The target is a GIY-YIG domain-containing protein from Alphaproteobacteria, possibly a single domain of it.

Target sequence: MPIIGNKLAFTRKNIDNAPDEPGVYALYVGGHLIYYGQSKTSIRRDLRDHLAGGMGECTAIATIYDRELALKPPTRQRDLLDEYKRAYGVLPHCNAEALNK

Starting antibody Fv, with heavy (HC) and light (LC) chains each numbered sequentially: VH: EVQLQESGPSLVKPSQTLSLTCSVTGDSKSIGFWSWIRKFPGNKLEYMGYIIDSSFALYHPSLKSRISITRDTSKNQHYLQLSSVTTEDTATYYCANLSEKYWGEGTLVTVSA VL: DIVLTQSPATLSVTPGDSVSLSCRASQSVDDRLHWYQQKSHESPRLLIKYASRLESGIPSRFSGSGSGTDFTLSINSVETEDFGMYFCQQRFSDPWTFGGGTKLEIK

Structure prediction before any mutation:
Amino acid sequence: MPIIGNKLAFTRKNIDNAPDEPGVYALYVGGHLIYYGQSKTSIRRDLRDHLAGGMGECTAIATIYDRELALKPPTRQRDLLDEYKRAYGVLPHCNAEALNK
Amino acid sequence: EVQLQESGPSLVKPSQTLSLTCSVTGDSKSIGFWSWIRKFPGNKLEYMGYIIDSSFALYHPSLKSRISITRDTSKNQHYLQLSSVTTEDTATYYCANLSEKYWGEGTLVTVSA
Amino acid sequence: DIVLTQSPATLSVTPGDSVSLSCRASQSVDDRLHWYQQKSHESPRLLIKYASRLESGIPSRFSGSGSGTDFTLSINSVETEDFGMYFCQQRFSDPWTFGGGTKLEIK
């Protein structure tokens, strides 16, 4: 099951209001999903790091994000990635790029 | 080390389609987004658009009716097509990765009758 | 489109001087502002990303500051290799746009 939530513009203002809680998040360029991420501690901190380019340039170009609180963020991320790969035959672009590092 | 190289005609007639190829060599697996930028006479830079994967492209709105950016991942090449060119499309065309850490050398394309 | 206005258009200095180059955006771009150097007959080179973050391999005499609409690129003690064009670029809103450039030249 994909993340079900309100997609938000990937801006400092919106991210400053993101949950300071564990969970998962999705990053998009326009309507195209480029990355599923997870945080064991804070979605807000991870989103800020992506926005600043601290997790690489691939995700820094995102224009839209979505997020979901999760009790087991790594497990939820893996399920999201597995579902995406079943549907499209590949990982989201920035997840695939991260594995090649 | 990643290297990018533009290729294509240096002279194009008005109303024709400008077609350029960017060939990427070196370790490009960690670089996933590819773009075209042009520099007009007078040092004005314009970001033309980019492609993610082989199928998702975004374009400058002023070019949207005339531009196509495509990619062949098996050849590690991406392509620019700009239709219905005029003399105002005369510029040096660069390909780059999206972070713009790696740029091609650029190729001057003149649009002239 | 977000317009980036760079000033001055030309800056004439002697090696060893410290200088500041201005980029002003027509609306807020948060910190999504990047700086490039382009020397004659070369491709642009990324210097500063996200307003203040020095790209790897760039000398520490370069620094960036600002957020929102007003941004500054600073060069502490200009060296002869620094002369050329400097451009700012925003990646906050489509289309991504460049400033008109500042030419840094020897006095």

All structures and binding effects described here were predicted by computer, not measured in a laboratory.

## Design 1: HC 32 and LC 30

The first design combined HC G32->N in CDR-H1 with LC D30->N in CDR-L1. The glycine's backbone had hydrogen-bonded to target H93, while the aspartate lay against target R12 and bonded to its backbone.

The modelled interaction got much weaker than in the starting antibody, and no reliable pose emerged. Crowding at the glycine or loss of negative charge beside the arginine could have been responsible.

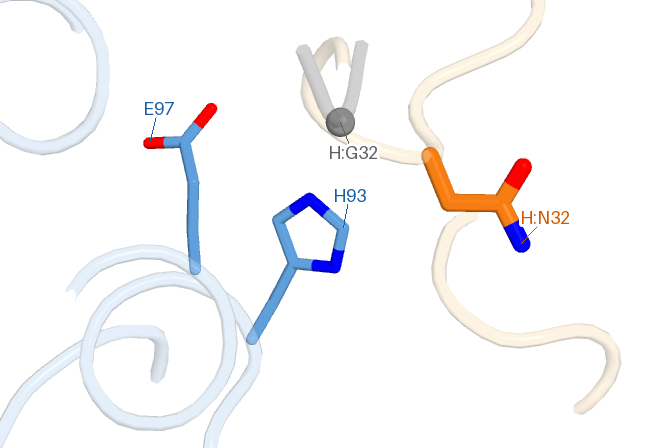
HC G32->N near target H93 and E97, with the old side chain gray, the new one orange and target residues blue. These views use one predicted model apiece and draw its polar contacts as dashes; some don't hold up in repeat predictions, and the text doesn't count them.

## Design 2: HC 52 and LC 31

HC I52->L in CDR-H2 came with LC D31->A in CDR-L1. The isoleucine had touched target V29 and H93, whereas the aspartate had no lasting contact.

The pair was expected to enhance affinity and became the current lead. The leucine kept only target H93, and the alanine made no steady contact. HC Y50 also loosened from target V29, and HC D53 lost its hydrogen bond to target H93, so the contacts did not explain the gain.

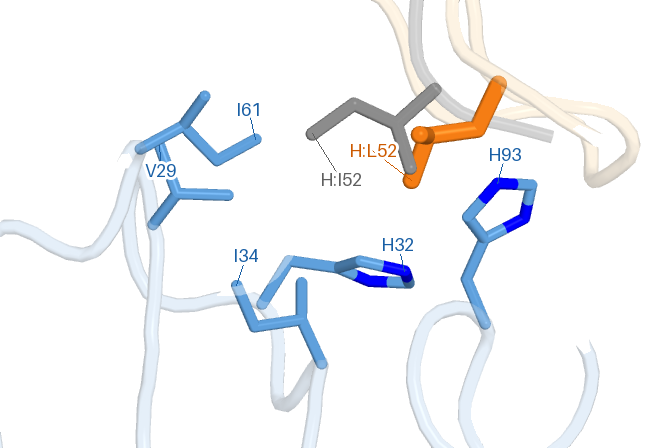
HC I52->L with target V29, H32, I34, I61 and H93.

## Design 3: HC 33 and 99

Next came HC F33->I in CDR-H1 and HC S99->P in CDR-H3. The phenylalanine had spanned target C58, I61 and H93, and the serine rested on target E57.

These replacements were predicted to be advantageous and were carried into the current lead. The isoleucine touched just target I61, and the proline stayed on target E57. HC L98 left target I61, but HC G32 regained its backbone bond to target H93. Less bulk may have let CDR-H1 settle, or proline may have stiffened CDR-H3.

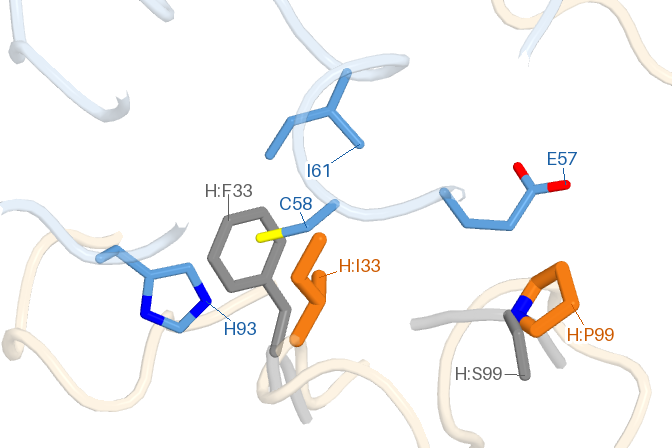
HC F33->I and HC S99->P with target E57, C58, I61 and H93.

## Design 4: LC 50 and 94

LC Y50->H in CDR-L2 was paired with LC D94->L in CDR-L3. The tyrosine had covered target A52, G53 and E57, hydrogen-bonding to the last. The aspartate only grazed target V29 and T63.

The modelled interaction got weaker, leaving the current lead in place. Histidine preserved the tyrosine's contacts, while leucine found no steady partner. LC R32 and LC R53 formed new bonds to the target backbone, though the former lost its bond to target L51. No clear cause stood out.

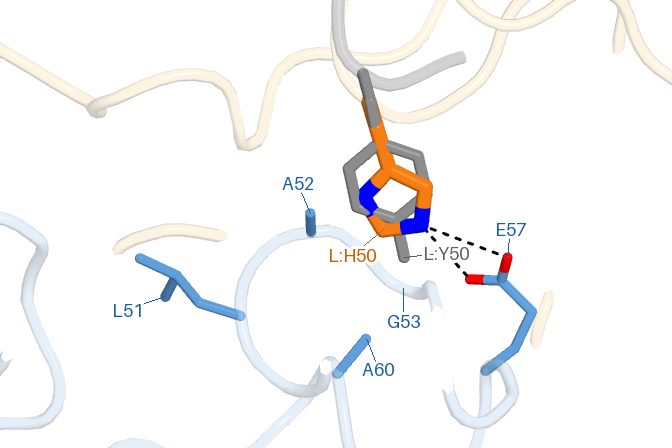
LC Y50->H with target L51, A52, G53, E57 and A60.

## Design 5: LC 49 and 50

LC Y50->K changed the same tyrosine, alongside LC K49->H at a framework lysine that brushed target E57.

This was predicted to destabilize the complex severely, and the model could not place the antibody with confidence. Although a lysine remained nearby, its flexible chain was probably a poor substitute for a flat ring.

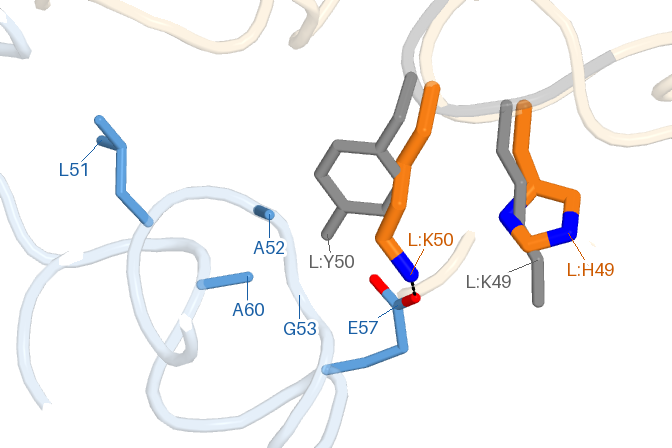
LC Y50->K and LC K49->H with target A52, G53, E57 and their neighbors.

## Design 6: HC 50 and LC 50

HC Y50->L replaced a CDR-H2 tyrosine in light contact with target V29 and I61. LC Y50->S replaced the ring over target A52, G53 and E57.

Together they were expected to reduce affinity. The leucine had no steady contact, and the serine hardly reached target A52. HC I33 picked up target C58 and LC R53 formed a salt bridge with target E57, apparently too little to offset the missing rings.

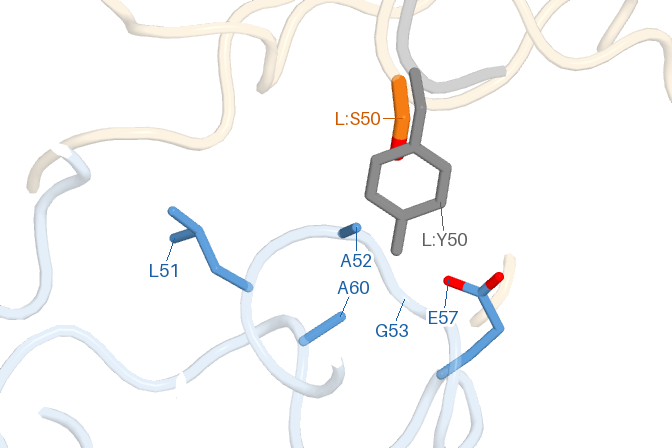
LC Y50->S with target A52, G53, E57 and their neighbors.

## Design 7: HC 31 and LC 53

This design joined HC I31->R in CDR-H1 to LC R53->T in CDR-L2. The isoleucine had leaned on target E57 and C58, and the arginine bonded to the backbone of target A52.

The prediction was for a less stable complex. The new arginine lay against target E97 instead, and threonine, probably too short, lost the backbone bond. Either change could have mattered.

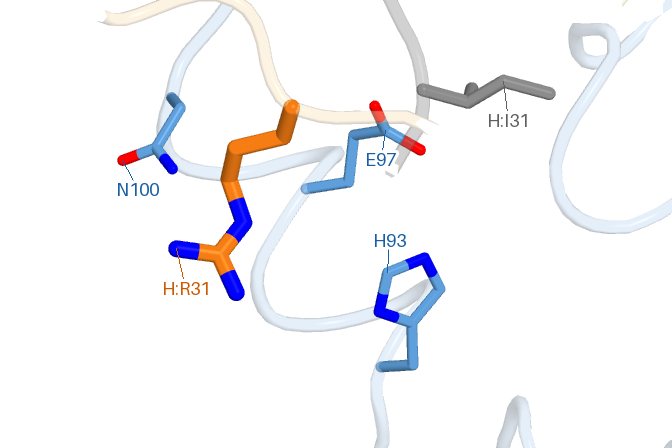
HC I31->R with target H93, E97 and N100, the old binder laid onto the new pose.

## Design 8: HC 52 and 53

HC L52->H and HC D53->H altered adjacent CDR-H2 residues that both touched target H93. The aspartate also sat near the like charge of target E97.

The combination was predicted to be highly damaging and gave no dependable pose. Two added rings may have crowded target H93, outweighing any relief of repulsion.

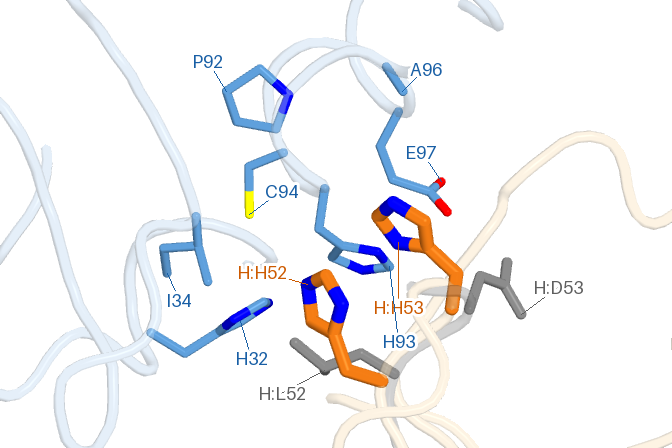
HC L52->H and HC D53->H near target H32, H93 and E97, the variant laid onto the earlier design's pose.

## Design 9: HC 56 and LC 50

HC F56->T changed a CDR-H2 ring resting on target V29, G30 and H32, while LC Y50->M changed the one over target A52, G53 and E57.

Modelled binding weakened sharply, and the pose became uncertain. Removing a broad aromatic surface from each chain plausibly left too little support.

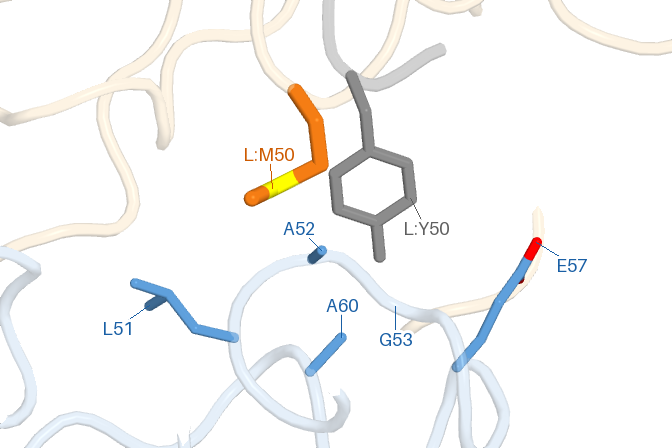
LC Y50->M with target A52, G53, E57 and their neighbors.

## Design 10: HC 52 and 53 again

The pair touching target H93 was changed by HC L52->Y and HC D53->Y.

A large drop in affinity was expected. HC Y52 reached target I34, C58, I61 and H93, and HC I31 met target N100. However, HC Y53 had no steady contact, and HC G32 lost its bond to target H93. As with the histidines, bulk seemed to disturb this site.

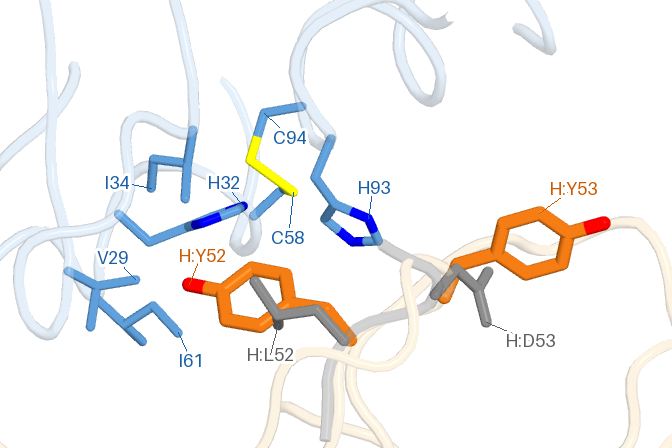
HC L52->Y and HC D53->Y with target I34, C58, I61, H93 and their neighbors.

## Design 11: HC 56 and LC 32

HC F56->Y added a hydroxyl to the ring on target V29, G30 and H32. LC R32->K replaced a CDR-L1 arginine that touched target L51 and bonded to the backbones of target L51 and A60.

The design was predicted to destabilize the complex. Tyrosine gained bonds to the backbones of target V29 and G30, and LC Y50 reached target A60. Lysine kept its other contacts but lost the bond to target L51, suggesting that arginine's branched tip bridges backbone oxygens better.

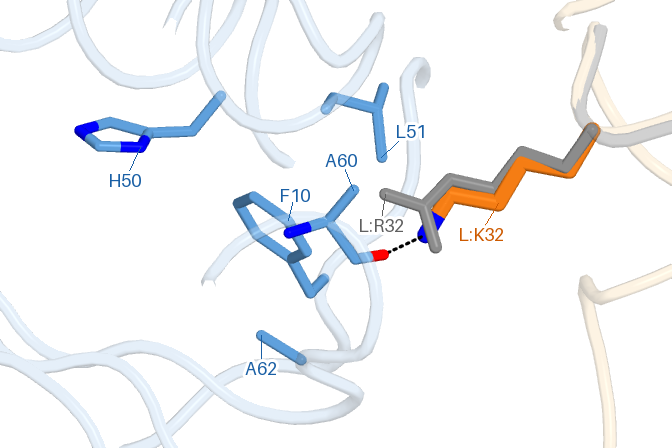
LC R32->K with target F10, H50, L51, A60 and A62.

## Design 12: HC 53 and LC 30

HC D53->L and LC D30->A removed the aspartates lying against target H93 and R12, respectively.

The modelled interaction got far weaker. Leucine still touched target H93 and added a backbone bond to it, but alanine let go of target R12. LC F92 also lost target T11, and LC Y50 lost target A52. The light chain's grip may have depended on its aspartate, consistent with the first design.

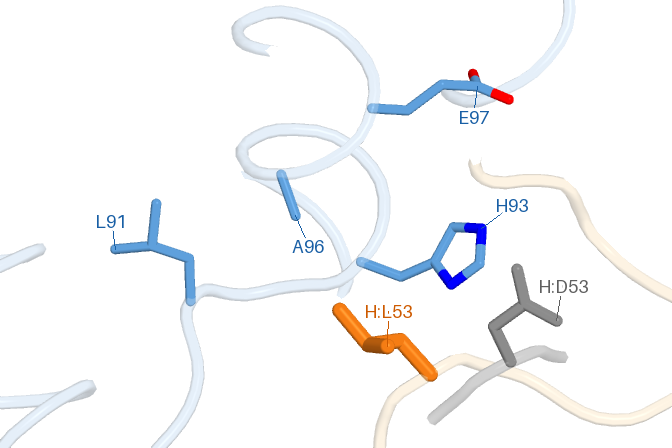
HC D53->L with target L91, H93, A96 and E97.

## Design 13: HC 31 and LC 96

HC I31->F enlarged the residue on target E57 and C58, while LC W96->S shrank a CDR-L3 residue on target I61.

This pairing was predicted to be damaging. Phenylalanine shifted to target H93, E97 and N100, echoing the earlier arginine, and serine lost target I61. The displaced contact and the lost nonpolar cover were both plausible costs.

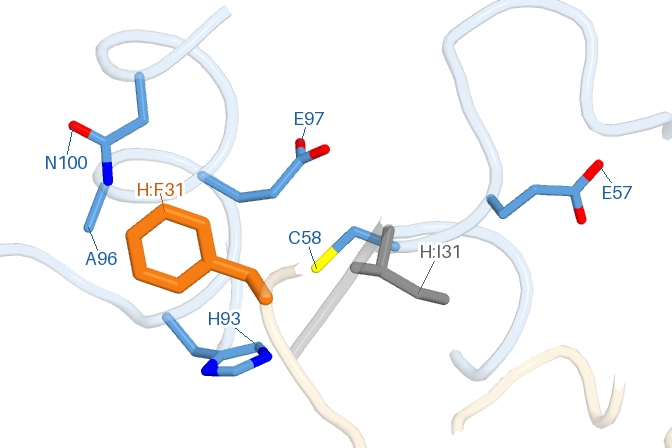
HC I31->F with target E57, C58, H93, A96, E97 and N100.

## Design 14: LC 53 and 96

LC R53->T again replaced the arginine bonded to target A52, now with LC W96->F at the target I61 contact.

Expected affinity fell below the current lead's. Phenylalanine held on to target I61 and LC R32 gained a bond to the backbone of target A62, but threonine again had no steady partner. The lost arginine bond was a likely contributor, though the smaller ring could not be excluded.

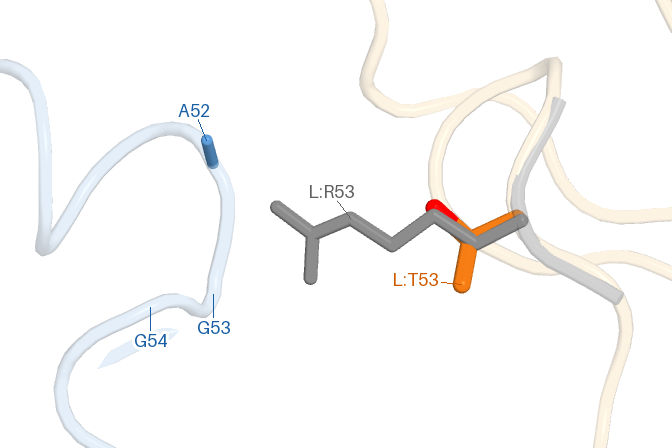
LC R53->T with target A52, G53 and G54.

## Design 15: HC 32 and 56

HC G32->K replaced the glycine bonded to target H93, and HC F56->L the ring on target V29, G30 and H32.

The complex was predicted to lose stability. Lysine merely skimmed target H93, and leucine retained only target H32, although HC L58 moved onto target V29. Like asparagine before it, lysine may have been too large for the glycine's place.

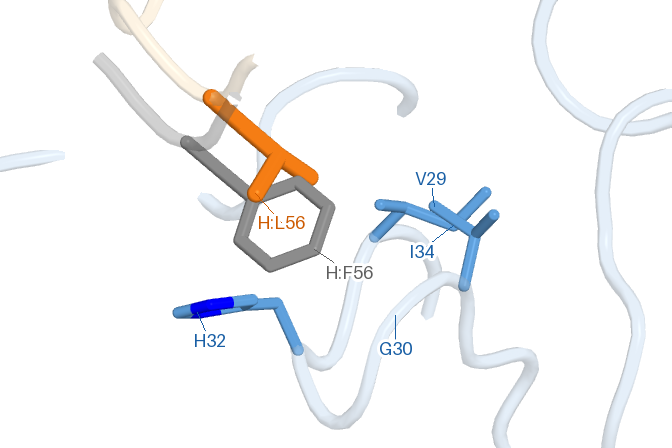
HC F56->L with target V29, G30, H32 and I34.

## Design 16: HC 33 and 50

HC I33->Y put a ring back at the target I61 contact. HC Y50->F removed the hydroxyl from a residue just reaching target V29 and I61.

The modelled interaction weakened. The new tyrosine touched target C58, I61 and H93 and bonded to the backbone of target C58. HC F50 settled on target V29, which HC F56 lost. Together with the third design, this hinted that HC 33 suits a compact side chain.

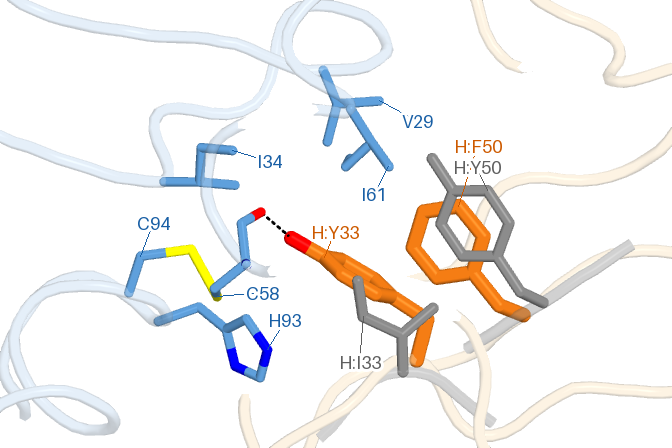
HC I33->Y and HC Y50->F with target V29, C58, I61, H93 and their neighbors.

## Design 17: HC 54 and LC 92

HC S54->D changed a CDR-H2 serine hydrogen-bonded to target H32, and LC F92->H a CDR-L3 ring on target T11.

The replacements were predicted to stabilize the complex and joined the current lead. Both kept their partners. LC D30 gained contact with target L51, and LC R32 traded its bond to that residue for bonds to the backbones of target F10 and A62. Aspartate may accept a stronger hydrogen bond from histidine, and a polar ring may suit threonine, but neither was tested alone.

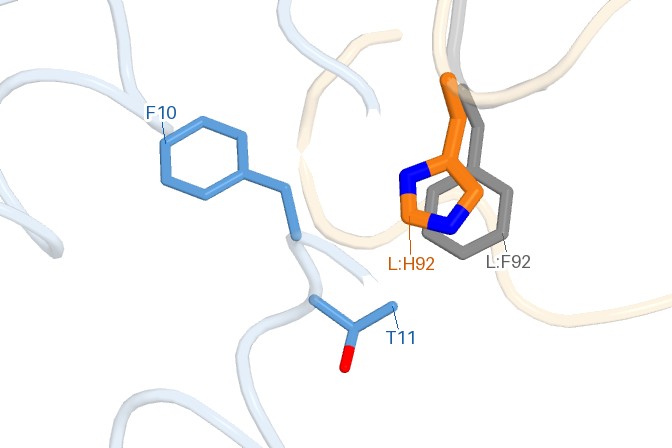
LC F92->H with target F10 and T11.

## What the predictions favor

Design 17 was the best overall, with a confidently modelled interface and much stronger predicted binding than the start. It carried HC F33->I, HC I52->L, HC S54->D, HC S99->P, LC D31->A and LC F92->H.

Final sequence: VH: EVQLQESGPSLVKPSQTLSLTCSVTGDSKSIGIWSWIRKFPGNKLEYMGYILDDSFALYHPSLKSRISITRDTSKNQHYLQLSSVTTEDTATYYCANLPEKYWGEGTLVTVSA VL: DIVLTQSPATLSVTPGDSVSLSCRASQSVDARLHWYQQKSHESPRLLIKYASRLESGIPSRFSGSGSGTDFTLSINSVETEDFGMYFCQQRHSDPWTFGGGTKLEIK

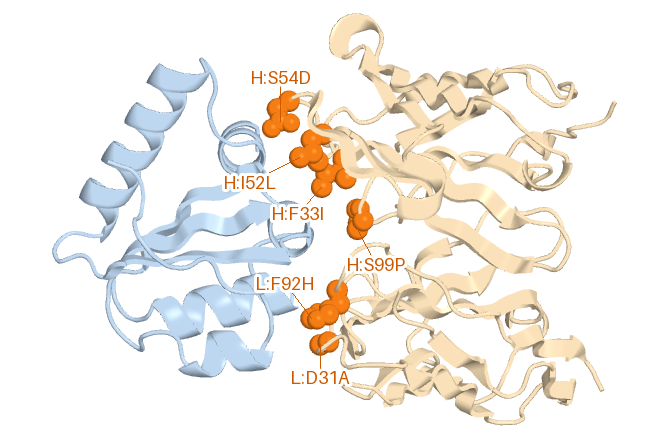
The final complex, with the target pale blue, the binder pale orange and side chains that differ from the start as orange spheres.

Because replacements came in pairs, individual preferences remain inferences. Around target H93, the predictions favor glycine at HC 32, compact nonpolar residues at HC 31, 33 and 52, and aspartate at HC 53. Target H32 suits a hydrogen-bond acceptor at HC 54 and phenylalanine at HC 56, while target I61 suits tryptophan at LC 96.

Target E57 is best surrounded by LC Y50, HC P99 and the positive charges of LC K49 and LC R91. Arginines at LC 32 and 53 reach exposed target backbone, with LC D30 favored beside target R12 and LC H92 against target T11.

The predictions argue against crowding target H93, shortening those arginines, neutralizing LC D30 or giving up the aromatic contacts at LC 50 and HC 56. Extra contacts alone did not reliably strengthen modelled binding.